# Editing a minibinder against a redoxin domain-containing protein

The target was a redoxin domain-containing protein from Actinomycetota.

Target sequence: MGDRDNSRVAAYLLSPGADIAPDPALRQLDLLYLDEPAPVLRQLGVEPGRSAVVVFCTGGCDLPPIQGTQVVRSGNPVLAARYALRTSAGRVGPGYALIDASGQLRYRTFDPAPGEHAAEIQVLINAVDDLP

Starting binder sequence: MSEAEFGFLILFRAALRQAKDGESPEEVKENLLKILEKKLKLSKKEIMMFYMKNRDKFEILVKSRGGENPEEFFDLFDDEMEELFEEVLEEENQ

All structures here, and every gain, loss or lack of change in affinity, were computed rather than measured.

## Design 1

The first design combined R17Q, E23R and I35V. Binder Arg17, in helix 1, had formed a salt bridge with target Asp19, while Glu23 in a loop and Ile35 in helix 2 had no lasting contacts. Predicted affinity increased over the start, and this became the current lead.

In a shifted pose, binder Gln17 grazed target Pro112 and Val35 met target Leu13. Binder Arg13 exchanged its hydrogen bond to target Tyr107 for bonds to Tyr96 and the Phe110 backbone, and binder Ser64 bonded to the target's Glu120 backbone. This polar network may explain the gain, though no single edit could be credited.

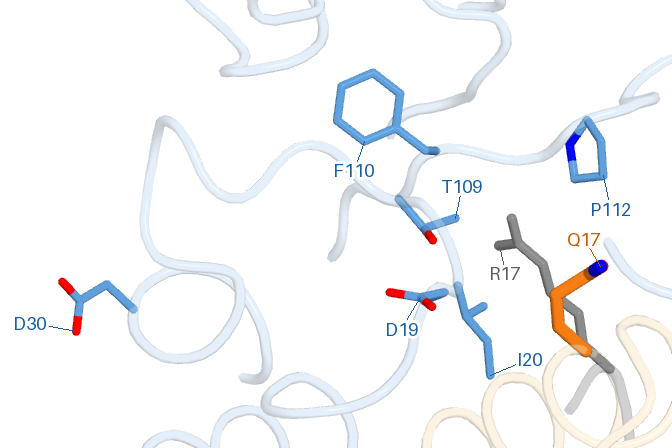
R17Q, with the old side chain gray, the new one orange, and target residues including Asp19 and Pro112 blue. These views use one predicted model apiece and draw its polar contacts as dashes; the text follows the consensus of the predictions, so the two can differ.

## Design 2

E30I replaced a helix 2 glutamate that made no stable contact with the target. Predicted affinity was essentially unchanged, and the edit was dropped. Isoleucine found no partner either, suggesting that this position lay outside the interface.

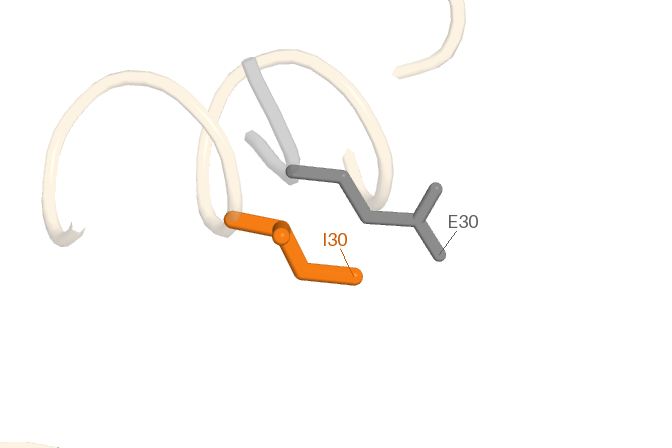
E30I, with no target residue near enough to draw.

## Design 3

A14D, Q18L and N31Y came together. In helix 1, Ala14 had brushed target Leu14 and Gln18 had rested against it, while Asn31 in helix 2 was unengaged. Predicted affinity stayed about level, so the current lead stood.

The pose moved, with binder Asp14 hydrogen-bonding to target Tyr107, Tyr31 lying against target Ala25, and Leu18 left without a partner. Gains and losses may have offset each other.

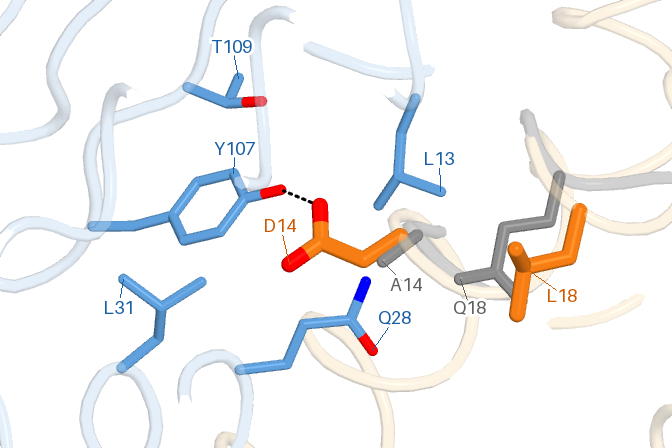
A14D and Q18L near target Gln28 and Tyr107, with the old binder overlaid on the new pose.

## Design 4

L61V shortened a helix 3 leucine that lay against target Glu120 and Val123. Predicted affinity decreased, and leucine was retained.

Valine reached the same residues, but binder Ser64 lost its hydrogen bond to the target's Glu120 backbone. Shorter and branched near the backbone, valine probably filled the space less well and may have suited the helix less.

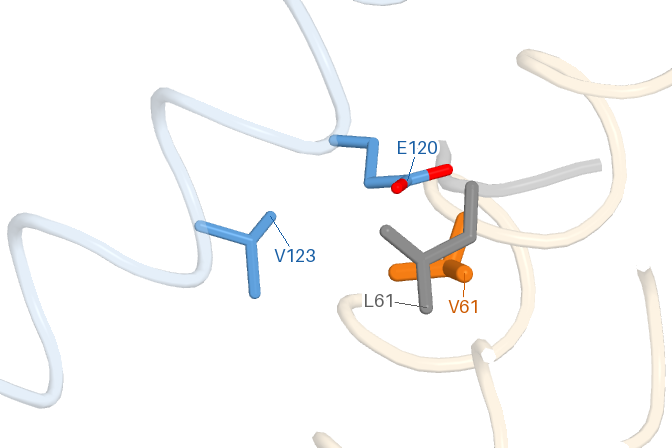
L61V beside target Glu120 and Val123.

## Design 5

This design carried E3K and F8Q in helix 1 and I60A in helix 3. Glu3 had paired with target Arg106 and touched Tyr33, binder Phe8 had no regular partner, and Ile60 had covered target Ala119 and Val123. The combination decreased predicted affinity and was discarded.

Binder Lys3 kept the tyrosine contact without the salt bridge, and Ala60 scarcely reached its patch. Binder Arg13 also lost its hydrogen bonds to target Tyr96 and Phe110. Charge reversal near an arginine and reduced nonpolar packing were both plausible causes.

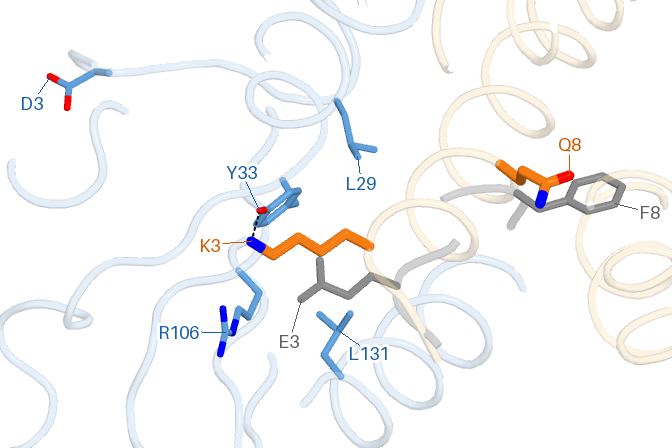
E3K and F8Q, with target residues including Tyr33 and Arg106.

## Design 6

A14D alone replaced the helix 1 alanine that lightly touched target Leu14. Predicted affinity increased, and the edit joined the current lead.

The binder settled into a new pose in which Asp14 packed against and hydrogen-bonded to target Gln28. A carboxylate can accept hydrogen bonds where a methyl group cannot, which likely helped. The same aspartate had met target Tyr107 in Design 3 without a net gain, so its value appeared to depend on the accompanying edits and pose.

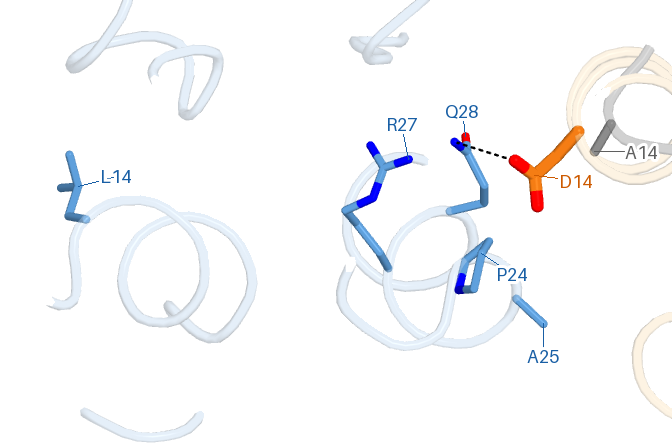
A14D, with target residues including Leu14, Pro24 and Gln28.

## Design 7

E30I and L40V in helix 2 accompanied I60T. Glu30 had been free of the target, Leu40 had skimmed target Leu32 and Tyr33, and Ile60 had sat on target Ala119 and Val123. There was little change in predicted affinity, and none was kept.

Binder Ile30 and Val40 made no lasting contacts, while Thr60 preserved isoleucine's partners in a shifted pose. Threonine's branched shape may have supplied packing that alanine had lacked.

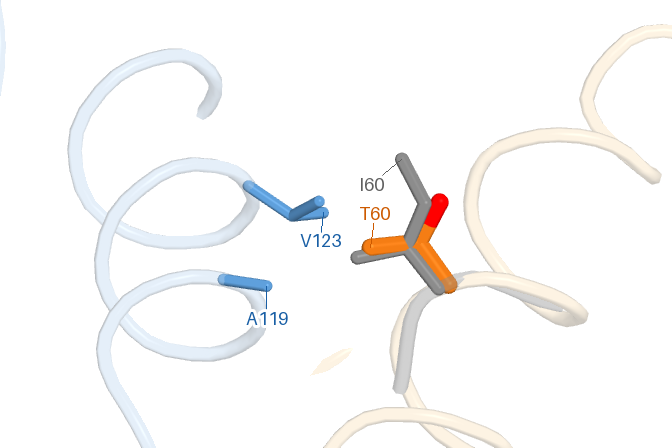
I60T beside target Ala119 and Val123, with the old binder overlaid on the new pose.

## Design 8

The edits were I10A, Q18L and K34Y. In helix 1, Ile10 had contacted target Leu32 and Tyr107, and Gln18 now lay on target Pro24; Lys34 in helix 2 had no partner. Predicted affinity roughly matched that of the current lead, which remained in place.

As the pose shifted, binder Ala10 kept the same neighbors, Leu18 reached target Leu13 and Leu14, and Tyr34 met target Pro16 and Gly17. The added packing could have compensated for the smaller side chain at position 10.

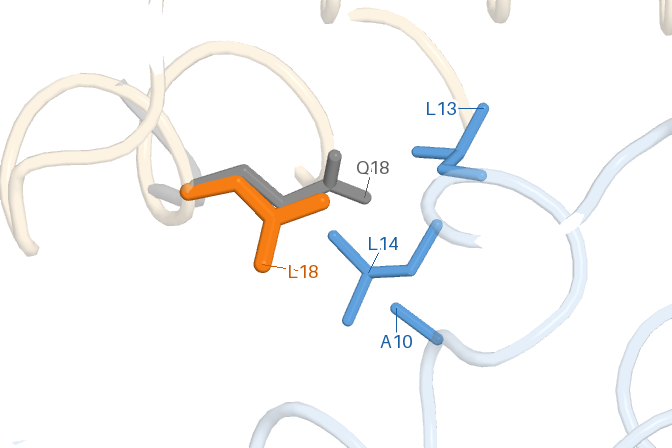
Q18L near target Ala10, Leu13 and Leu14, with the old binder overlaid on the new pose.

## Design 9

N31Y, K34Y and M48A altered positions in helices 2 and 3 that lacked persistent target contacts. Predicted affinity held steady, and the edits were set aside.

Only binder Tyr31 approached the target, grazing its Asp23 and Ala25. Elsewhere, binder Leu11 gained contact with target Ala25, and binder Arg65 lost its hydrogen bond to target His117. The new side chains were probably too peripheral to matter.

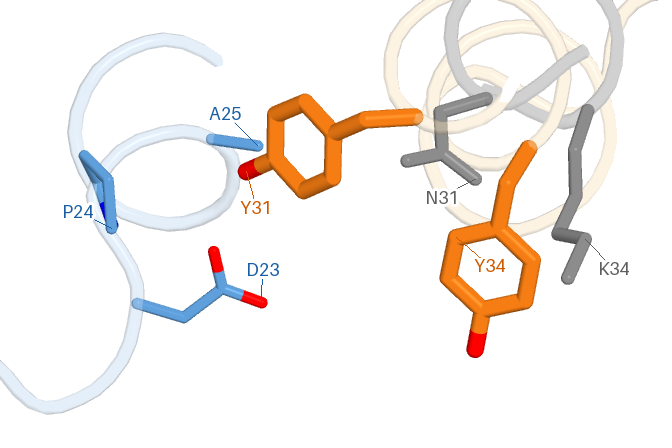
N31Y and K34Y, with target Asp23, Pro24 and Ala25.

## Design 10

I10A and L40V were combined with R65Q. Ile10 had packed against target Leu32 and Tyr107, and Leu40 had brushed target Leu32 and Tyr33. Arg65, in helix 3, had formed salt bridges with target Asp111 and Glu120 and a hydrogen bond with His117. Predicted affinity decreased sharply, and the design was rejected.

No reliable pose emerged, so new contacts could not be assigned. I10A and L40V had each been tolerated in other combinations, which cast suspicion on R65Q: neutral glutamine cannot form salt bridges. A joint effect remained possible.

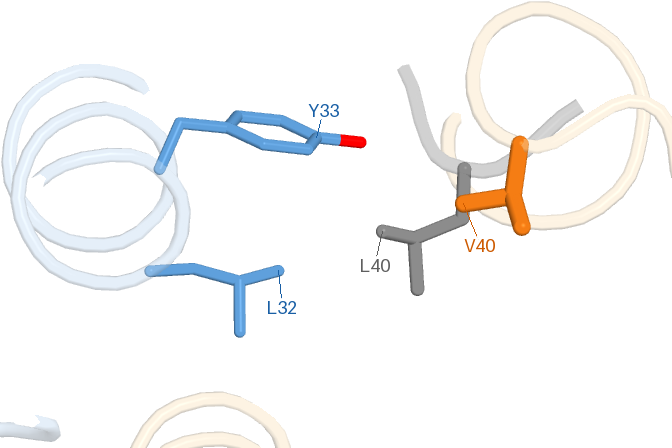
L40V near target Leu32 and Tyr33, with the variant placed on the earlier design's pose.

## Design 11

N31Y, Y51F and D79E changed residues in helices 2, 3 and 4, none in steady contact with the target. The effect on predicted affinity was negligible, and the current lead stayed.

The replacements were equally unengaged, which probably explained the result. A shift in pose brought binder Phe6 onto target Tyr107, but also put binder Glu3 near the like charge of target Asp35.

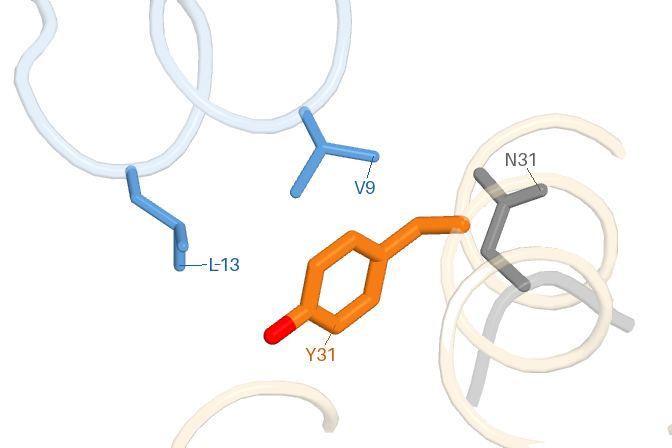
N31Y with target Val9 and Leu13, the old binder overlaid on the new pose.

## Design 12

Q18L alone replaced the glutamine resting on target Pro24. Predicted affinity hardly moved, and glutamine stayed.

In an altered pose, binder Leu18 nestled against target Ala10, Leu13 and Leu14. That nonpolar patch suits leucine, but it seemed to offer no more than the contact it replaced.

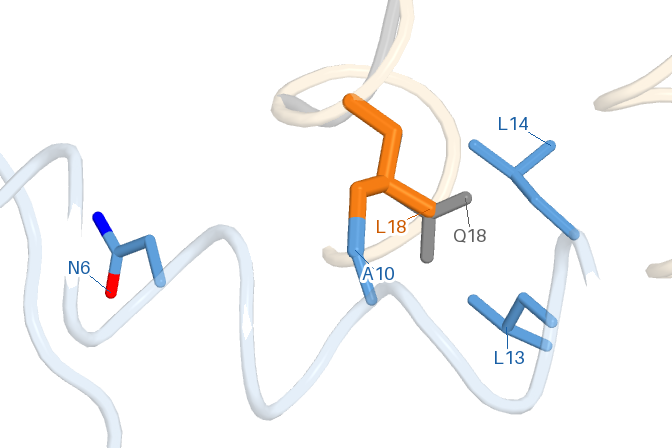
Q18L near target Ala10, Leu13 and Leu14, with the old binder overlaid on the new pose.

## Design 13

Next came L9F, V35I and K39L. Leu9 in helix 1 had just reached target Leu124 and Ala127, while Val35 and Lys39 in helix 2 leaned on target Leu29. Predicted affinity remained comparable, and nothing was carried forward.

Binder Phe9 covered target Val123 and Ala127, Ile35 moved to target Leu13 and Leu14, and Leu39 stayed on target Leu29. The shifted pose cost binder Arg13 its hydrogen bond to target Thr109, perhaps cancelling any benefit from the added packing.

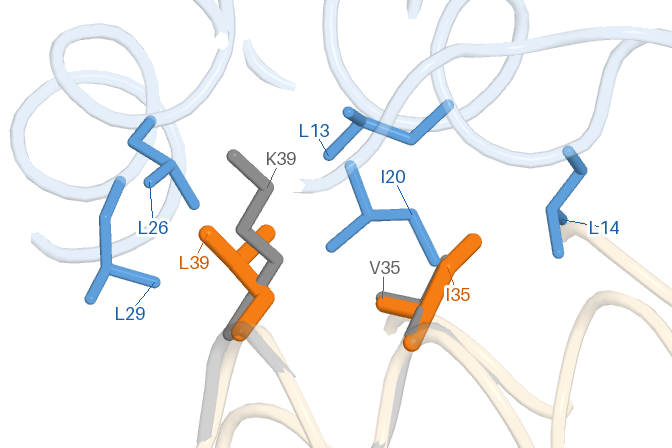
K39L and V35I near target Leu13, Leu14 and Leu29, with the old binder overlaid on the new pose.

## Design 14

E30I was tried alone again, now alongside binder Asp14, with Glu30 still lacking a target partner. Predicted affinity showed no real change, and the edit was left out. Although the pose moved and binder Gln18 met target Leu14, Ile30 itself stayed unengaged, the likely reason it mattered little.

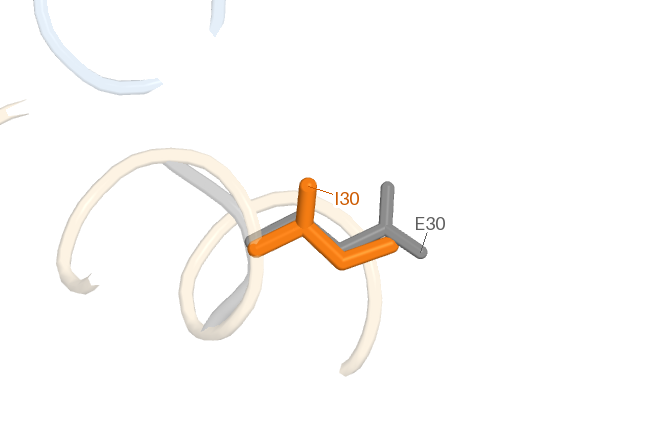
E30I with the old binder overlaid on the new pose and no target residue within drawing range.

## Design 15

M1L, E3V and Q18F were made together. The binder's terminal Met1 had touched target Ala127 and Asp130, Glu3 had paired with target Arg106, and Gln18 had met target Pro24. Predicted affinity was much the same, leaving the current lead in place.

In a shifted pose, Leu1 kept methionine's partners, Val3 lay against target Tyr33, and Phe18 reached target Ala10 and Leu13. The salt bridge thus appeared dispensable here, possibly because nonpolar packing replaced it.

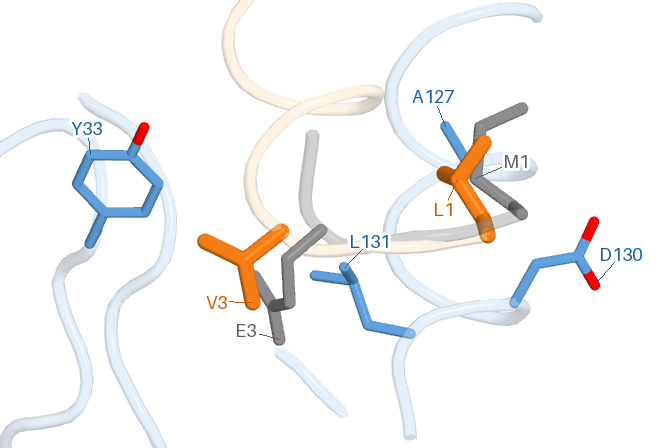
M1L and E3V near target Tyr33, Ala127 and Asp130, with the old binder overlaid on the new pose.

## Design 16

D79E lengthened an acidic helix 4 residue with no regular target contact. It was about neutral for predicted affinity and was not adopted. Glu79 kept the charge and likewise found no partner. The pose shifted and binder Lys39 left target Leu29, suggesting that this contact contributed little.

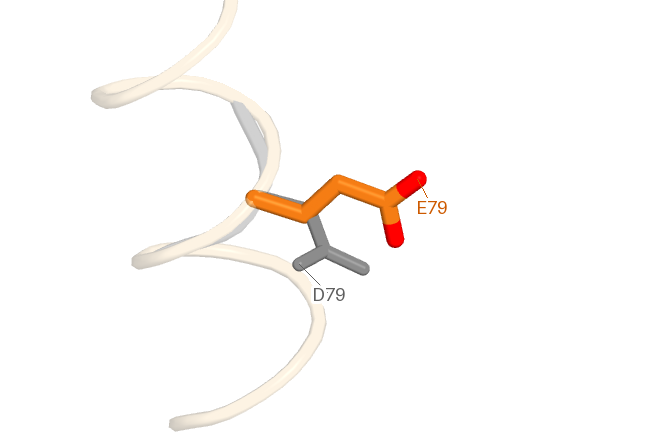
D79E with the old binder overlaid on the new pose and no target residue close enough to show.

## Design 17

This design combined M1L, Q17F and K57I. Met1 had rested on target Ala127 and Asp130, Gln17 on target Pro112, and Lys57, in helix 3, on target Val123. A decrease in predicted affinity followed, and the edits were dropped.

Each replacement kept its partners, but the pose moved and binder Arg65 lost its hydrogen bond to target His117. Design 9 had lost that bond without penalty, so the contacts did not clearly explain the decrease.

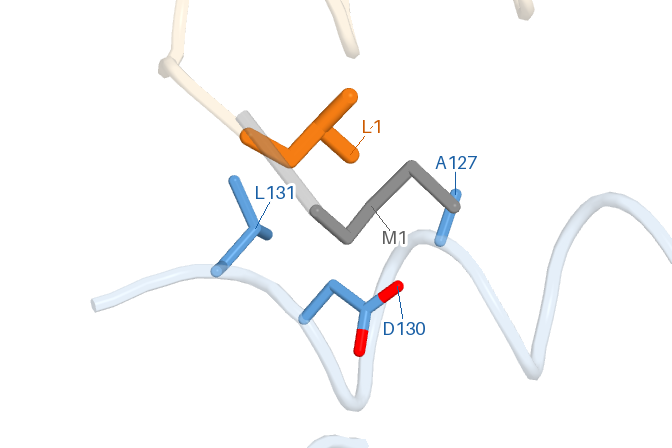
M1L beside target Ala127, Asp130 and Leu131.

## Design 18

Q18R put a positive charge in place of the glutamine touching target Pro24. Predicted affinity stayed close to that of the current lead, which was retained. Binder Arg18 only grazed target Leu14 and formed no salt bridge, consistent with a tolerant position at the interface's edge.

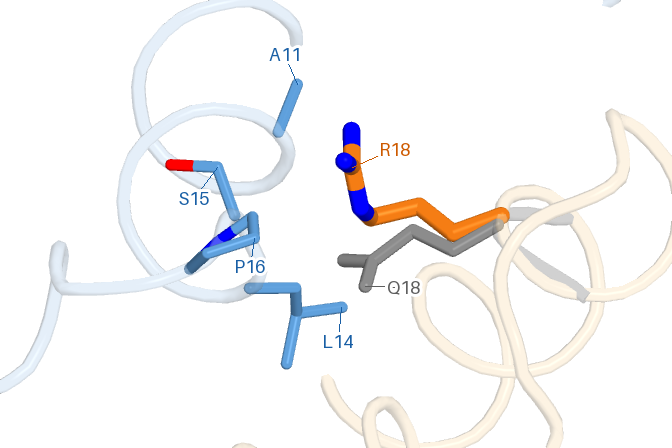
Q18R near target Leu14, Ser15 and Pro16, with the old binder overlaid on the new pose.

## The final design and what the target favored

Design 6 was the best overall. It carried A14D, R17Q, E23R and I35V, with a large increase in predicted affinity over the start.

Final sequence: MSEAEFGFLILFRDALQQAKDGRSPEEVKENLLKVLEKKLKLSKKEIMMFYMKNRDKFEILVKSRGGENPEEFFDLFDDEMEELFEEVLEEENQ

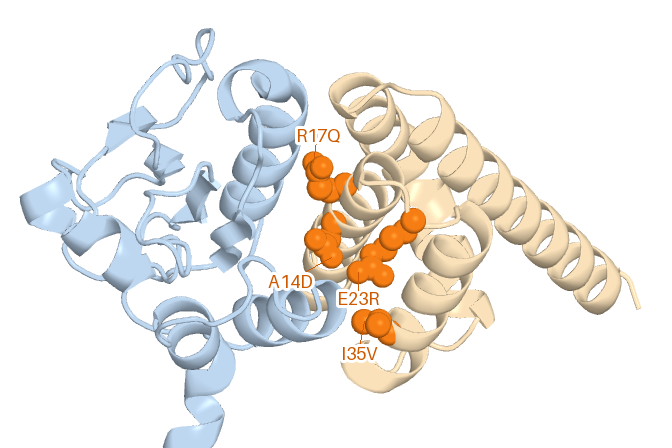
The final complex, with the target pale blue, the binder pale orange, and side chains that differ from the start as orange spheres.

The predictions favored arginines at binder positions 13 and 65, facing the target's acidic Asp111 and Glu120, although neither was edited in isolation. They also favored aspartate at position 14, bonded to target Gln28. Binder Gln17, Arg23 and Val35 were supported only as a group.

Nonpolar packing surrounded this polar center: binder Phe6 lay on target Ala127, Val128 and Leu131, binder Ile10 on target Leu32 and Tyr107, and binder Ile60 and Leu61 on target Val123. Position 61 preferred leucine to valine, while position 60 tolerated threonine in combination.

The predictions argued against L61V and against the combinations that neutralized binder Arg65, reversed the charge at position 3 while trimming position 60, or made positions 17 and 57 hydrophobic. Extra nonpolar surface at peripheral binder positions 18, 30, 31 and 34 brought no predicted gain, even where it made new contacts.